The target is an antitoxin Xre/MbcA/ParS-like toxin-binding domain-containing protein from Burkholderiaceae, or possibly one domain of it: MTSSDVNPLDTLASDACDLYTALQDTGHRAMDALRAMDPEVVEELLATFESEDRAAGWLISRTIGFGGHSALDLLAQRKREQVMDVIHHLRYGFCA

The starting design is a 68-residue minibinder: SESRRSLLRVARRFIRNARRHEERVEATRGDEAAEARARRDLRIYLRIMLDTLAPLIGQQLRDEARAA

Predicted starting complex, target first:
């Protein structure tokens, strides 16, 4: 009931939750930016994931398939085709 | 719910595409180089698929628990 009862893991878990939320918000901002800059990528993401939230979350997720980078990292580096290849493998089972 | 049905539809598609990769491994049997490439492609796809699906399923389960 007092500060002496505070579990330090509770504070760290709260901090992690806040950071996770901020990262998800960044994914949504990325979707908004892509809608203006490269609407075809947004169309493919929404067709694949069927959800703005899922697409936003995928953009900021680090994956082994991108060498530990996120899809957003690759798009910022103008490596659009690598991202689209993965989306097409998920959606169609092949790379176009 | 619609969200759950949508996620199941997405997951089913990704899993079906894993089967397409398995079919390519079988179709290349007898050609050692082509089979090795198909097996590598299957491994890479499975990693991407699991990395993509696991967090989506986790979020769906959290959303459903919060709504209950």

The target site combines hydrophobic residues (F49, W58, V86, L90) with charged ones (E50, R54, R91). Binder helix 1 runs from target R54 and E50 to the region around G93, while helix 2 meets target F49, W58, I64 and L90. Every structure and binding outcome here is computed, not measured.

Mutations always refer to the binder. Each design is made from the parent sequence, meaning the best design so far.

## Design 1: L56F

Binder L56, in helix 2, rests against target F49 and R54. What does an aromatic ring do here?

Result: The design is predicted to bind more tightly and becomes the parent sequence. F56 keeps those contacts and reaches target W58, probably filling the hydrophobic patch more fully.

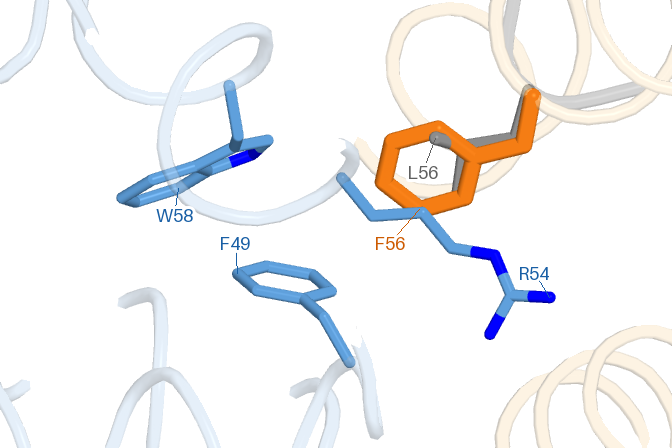
L56F with target F49, R54 and W58, showing the old side chain in gray, the new in orange and target residues in blue. Each close-up shows one of several predicted models, with close polar atoms joined by dashes; a bond that most other predictions lack is treated as absent in the text.

## Design 2: S6A

In helix 1, S6 hydrogen-bonds to target E50 and R54. Can alanine take its place?

Result: Predicted binding is reduced, so S6 stays. A6 only grazes those residues, and binder S3 loses its backbone hydrogen bond to target R54. The hydroxyl likely helps anchor this end of the helix.

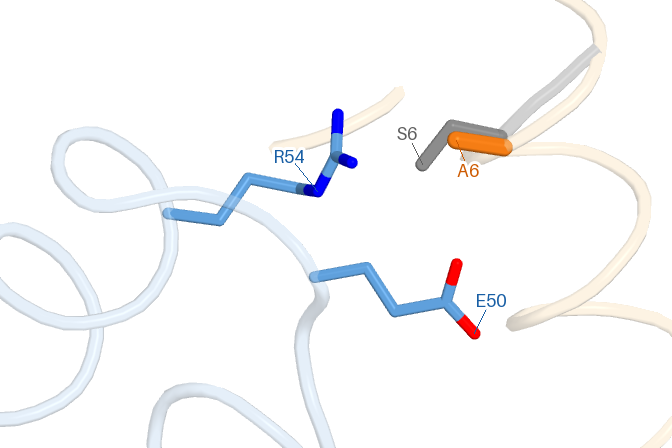
S6A beside target E50 and R54.

## Design 3: R24K

Binder R24, in helix 1, has no lasting target contact. Does the choice of basic residue matter?

Result: Predicted binding is essentially unchanged, and the parent sequence is kept. K24 also stays clear of the target, which probably explains the tolerance.

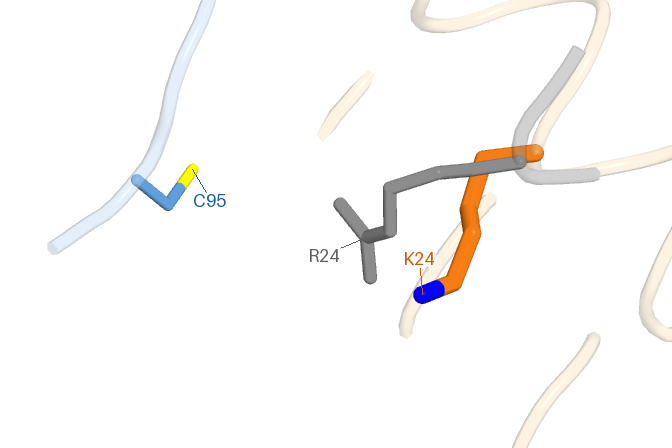
R24K with target C95.

## Design 4: R13Y

R13 in helix 1 forms a salt bridge with target E50 and lies against target R91. How does tyrosine compare?

Result: This is a poorer predicted binder, and R13 is retained. Y13 finds no steady partner, and binder R20 and I48 lose contacts, although T52 gains one with target L90. Losing the charge pair is the likely cost.

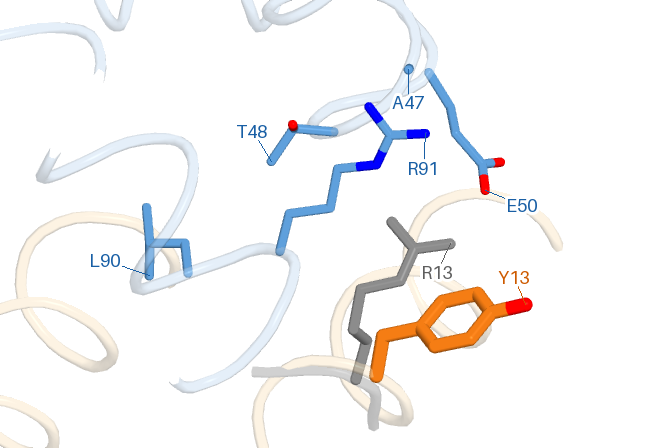
R13Y with target A47, T48, E50, L90 and R91.

## Design 5: V10L + F56Y

Binder V10, in helix 1, sits against target F49 and E50, and binder F56 against target F49, R54 and W58. What if both grow?

Result: The design is predicted to bind far more weakly and is set aside. L10 keeps only target F49, while Y56 trades target W58 for a hydrogen bond to the R54 backbone. Binder S3, S6 and R13 also lose contacts. Extra bulk at 10, polarity at 56 or both may be responsible.

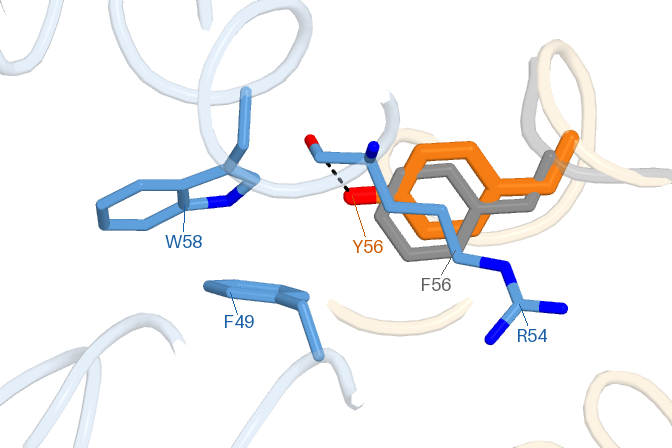
F56Y with target F49, R54 and W58.

## Design 6: F56H

Can histidine, a smaller and more polar ring, replace binder F56 against target F49, R54 and W58?

Result: Predicted binding is greatly reduced, so F56 stays. Like tyrosine, H56 touches target F49 and R54 and hydrogen-bonds to the R54 backbone, but misses W58. That bond apparently cannot make up for nonpolar packing.

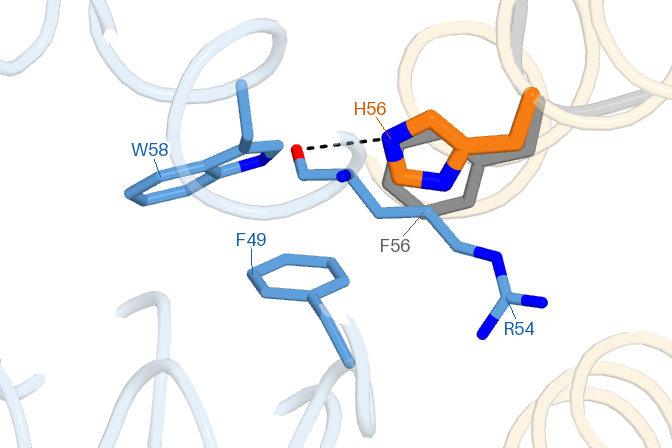
F56H beside target F49, R54 and W58.

## Design 7: V10N

Binder V10 offers a nonpolar surface to target F49 and E50. What happens with an amide instead?

Result: The design is predicted to bind more weakly, and V10 remains. N10 touches target F49 and hydrogen-bonds to R54 and the T48 backbone. Among other shifts, binder S3 and S6 lose hydrogen bonds, and binder R13 sits near the like charge of target R91. The new bonds may not repay the cost of stripping water from the amide.

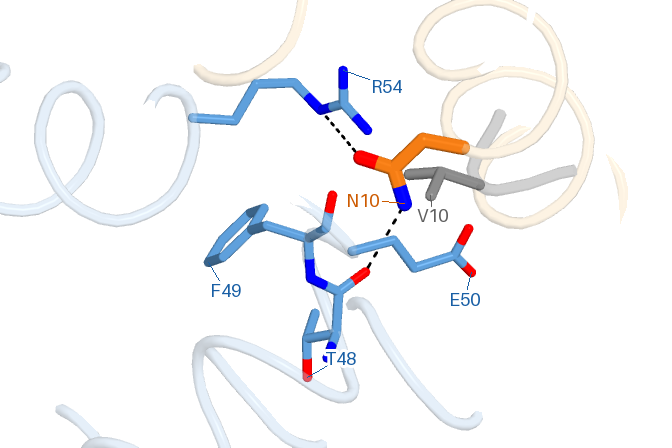
V10N with target T48, F49, E50 and R54.

## Design 8: L7M + R9Y

In helix 1, L7 just brushes target R54, and R9 forms a salt bridge with target E50. How do methionine and tyrosine fare?

Result: This is a much poorer predicted binder, and neither mutation is kept. No reliable bound arrangement emerges. Removing the salt bridge is a plausible cause, but L7M may contribute.

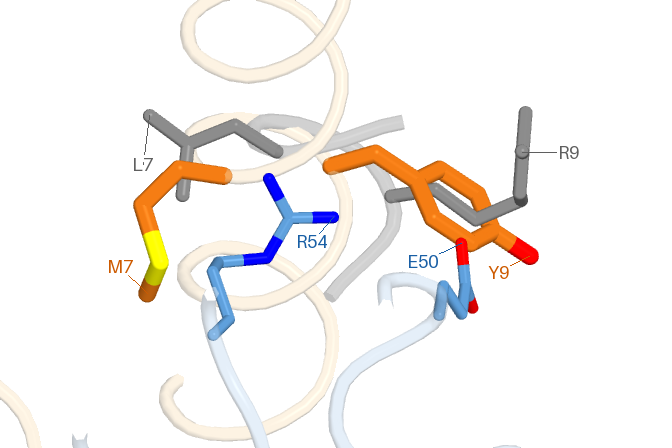
L7M + R9Y with target E50 and R54.

## Design 9: R13E + M49K

Binder R13 pairs with target E50, while M49 in helix 2 lightly touches target L90. What follows from reversing one charge and adding another?

Result: Predicted binding is sharply reduced, and the parent sequence stands. The binder cannot be placed with confidence. E13 may repel target E50, and K49 may sit poorly near hydrophobic target L90, but the effects cannot be separated.

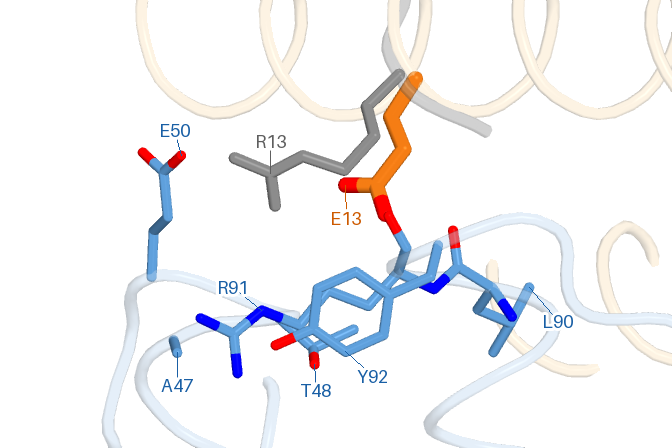
R13E, overlaid on the parent's pose, with target A47, T48, E50, L90, R91 and Y92.

## Design 10: I48L + F56L

In helix 2, I48 contacts target G65, V86 and L90, and F56 contacts target F49, R54 and W58. Does leucine suit both positions?

Result: The pair gives a poorer predicted binder and is dropped. L48 exchanges target G65 for H89, and binder H21 and Y45 gain hydrogen bonds. However, binder L56 and T52 both lose target W58. Undoing design 1 could explain the decline, leaving the effect of I48L uncertain.

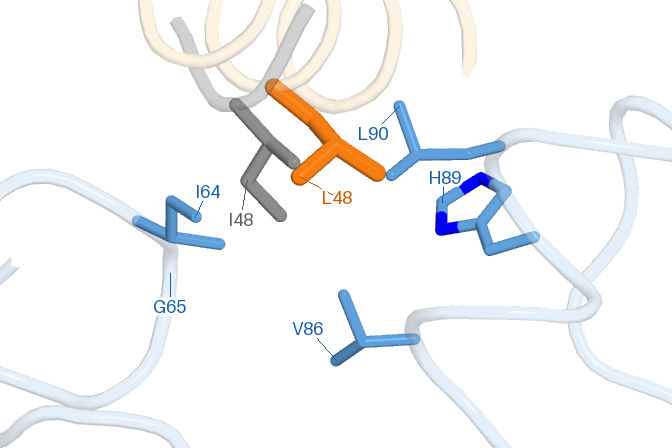
I48L with target I64, G65, V86, H89 and L90.

## Design 11: L7W

Binder L7 makes only glancing contact with target R54. What does a much larger side chain do?

Result: The design is predicted to bind far more weakly, so L7 stays. No dependable complex is modelled, and the slight original contact does not explain why. Tryptophan might crowd the interface or disturb the binder's own packing.

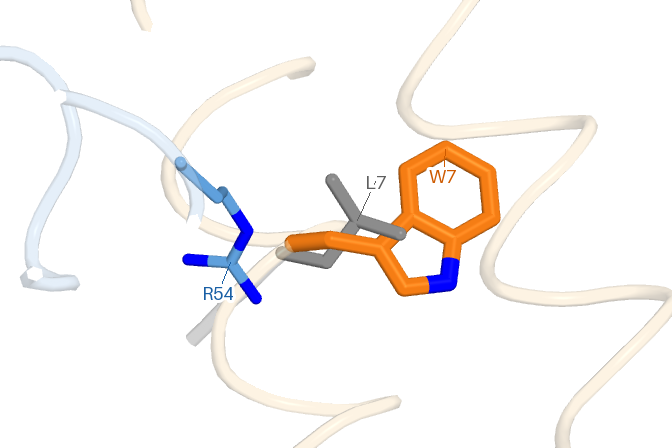
L7W beside target R54.

## Design 12: R9E + H21D

Binder R9 pairs with target E50. Further along helix 1, H21 skims target H89, G93 and F94. What if both become acidic?

Result: Predicted binding is greatly reduced, and both mutations are discarded. The binder's position becomes uncertain. Repulsion between E9 and target E50 is a reasonable guess, though H21D may share the blame.

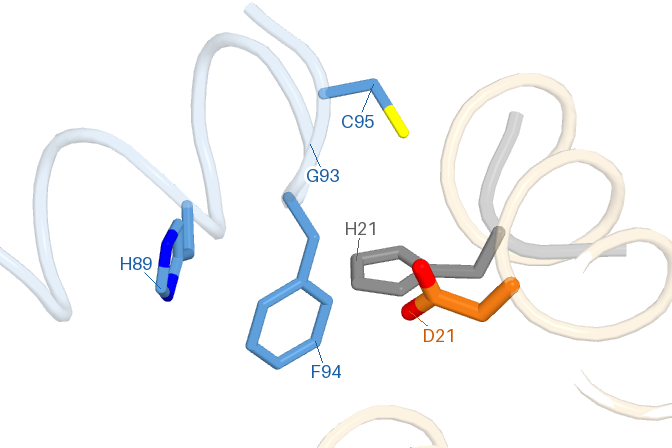
H21D with target H89, G93, F94 and C95.

## Design 13: F14W + F56L

F14 in helix 1 nestles against target T48, F49 and L90, and binder F56 against target F49, R54 and W58. Can bulk move from position 56 to 14?

Result: This is a far poorer predicted binder, so both phenylalanines stay. W14 keeps its neighbors and hydrogen-bonds to the target L90 backbone, while L56 loses target W58. Helix 2 gains other contacts, but binder S3, S6 and R9 lose polar ones. The larger ring may displace helix 1, adding to the cost of F56L.

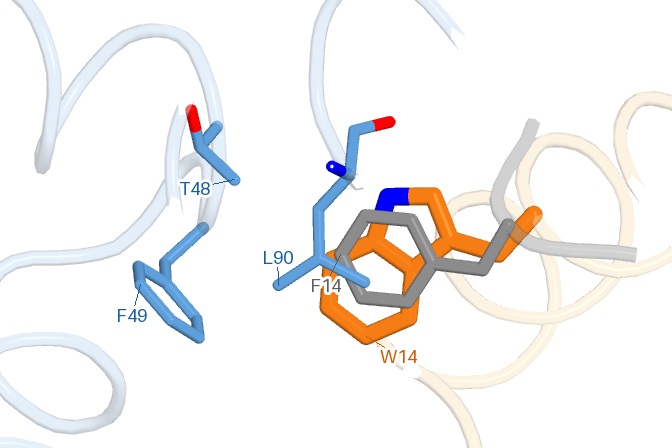
F14W with target T48, F49 and L90.

## Design 14: L7N + R24H

Binder L7 grazes target R54, and binder R24 has no steady partner. How do asparagine and histidine compare?

Result: The design is predicted to bind much more weakly and is not kept. It has no trustworthy placement on the target. Since position 24 tolerates lysine, suspicion falls on L7N, although it is not tested alone.

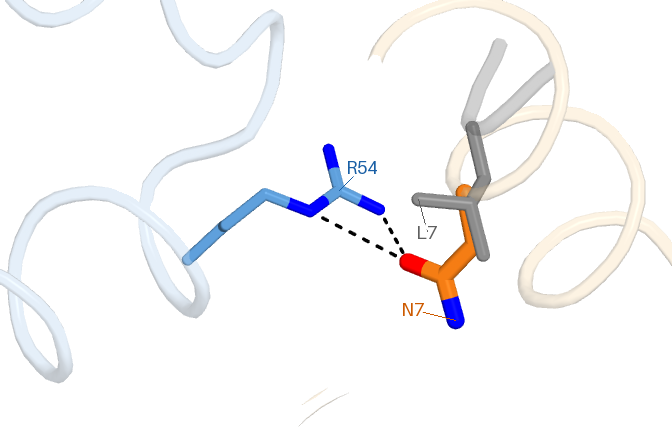
L7N beside target R54.

## Design 15: L7K + R20T

Binder L7 lies at the edge of target R54, while R20 in helix 1 hydrogen-bonds to the target Y92 backbone. What do lysine and threonine bring?

Result: Predicted binding is strongly reduced, leaving the parent sequence in place. No convincing bound structure appears. K7 could repel target R54, and T20 may be too short to reach target Y92.

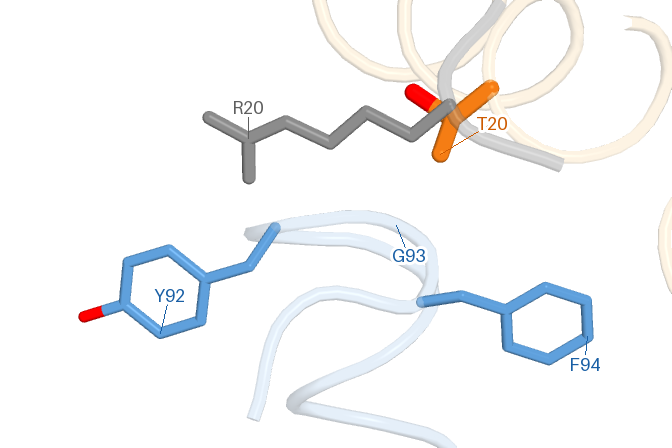
R20T with target Y92, G93 and F94.

## Design 16: D51S + P55L

In helix 2, D51 brushes target T63 and I64, and P55 has no consistent target contact. What happens with serine and leucine?

Result: Predicted binding is improved, and both mutations are kept. S51 hydrogen-bonds to the target T63 backbone and rests on I64, while L55 reaches target W58. Binder H21 gains a hydrogen bond to the target G93 backbone, though binder I48 and T52 lose some packing and D63 nears the like charge of target D53. The new contacts may help, as may a more regular helix without proline, but neither mutation can be credited alone.

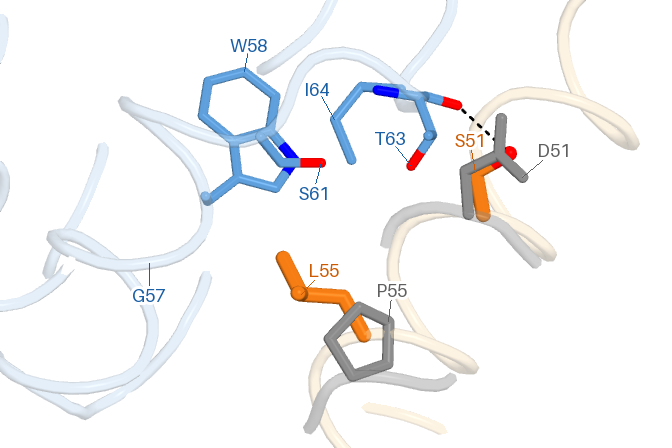
D51S + P55L with target G57, W58, S61, T63 and I64.

## What the predictions favor

Design 16 is the best overall. With D51S + P55L + L56F, it is a far better predicted binder than the starting design: SESRRSLLRVARRFIRNARRHEERVEATRGDEAAEARARRDLRIYLRIMLSTLALFIGQQLRDEARAA

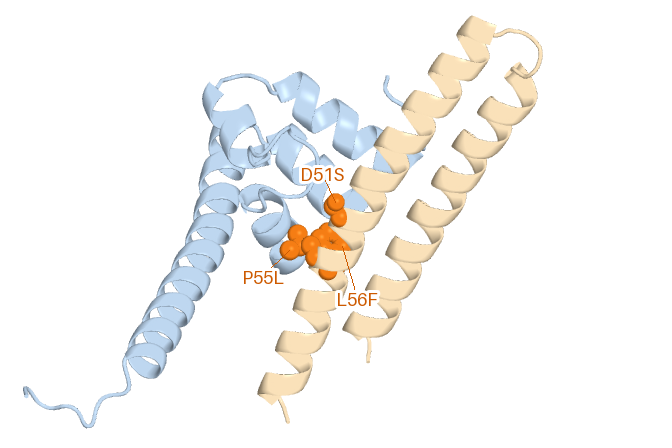
The final complex, with the target in pale blue, the binder in pale orange and side chains changed from the start as orange spheres.

On helix 2, the predictions favor nonpolar packing around target W58: phenylalanine at 56, plus leucine at 55 together with a small polar serine at 51. Binder T52 hydrogen-bonds to that tryptophan, while binder Y45 and I48 cover target L90.

On helix 1, they favor a hydroxyl at 6 and arginine at 13, and probably at 9, all facing target E50. Compact, nonpolar V10 and aromatic F14 cover target F49, and binder N17 and H21 hydrogen-bond to the target backbone between L90 and G93. Leucine is the safest choice at 7, despite its scant contact.

The predictions argue against polar rings at 56, asparagine at 10 and tryptophan at 7. Paired mutations also cast doubt on acidic residues near target E50 and extra bulk at 10 or 14. A new hydrogen bond is no guarantee of tighter predicted binding, especially when it replaces hydrophobic packing.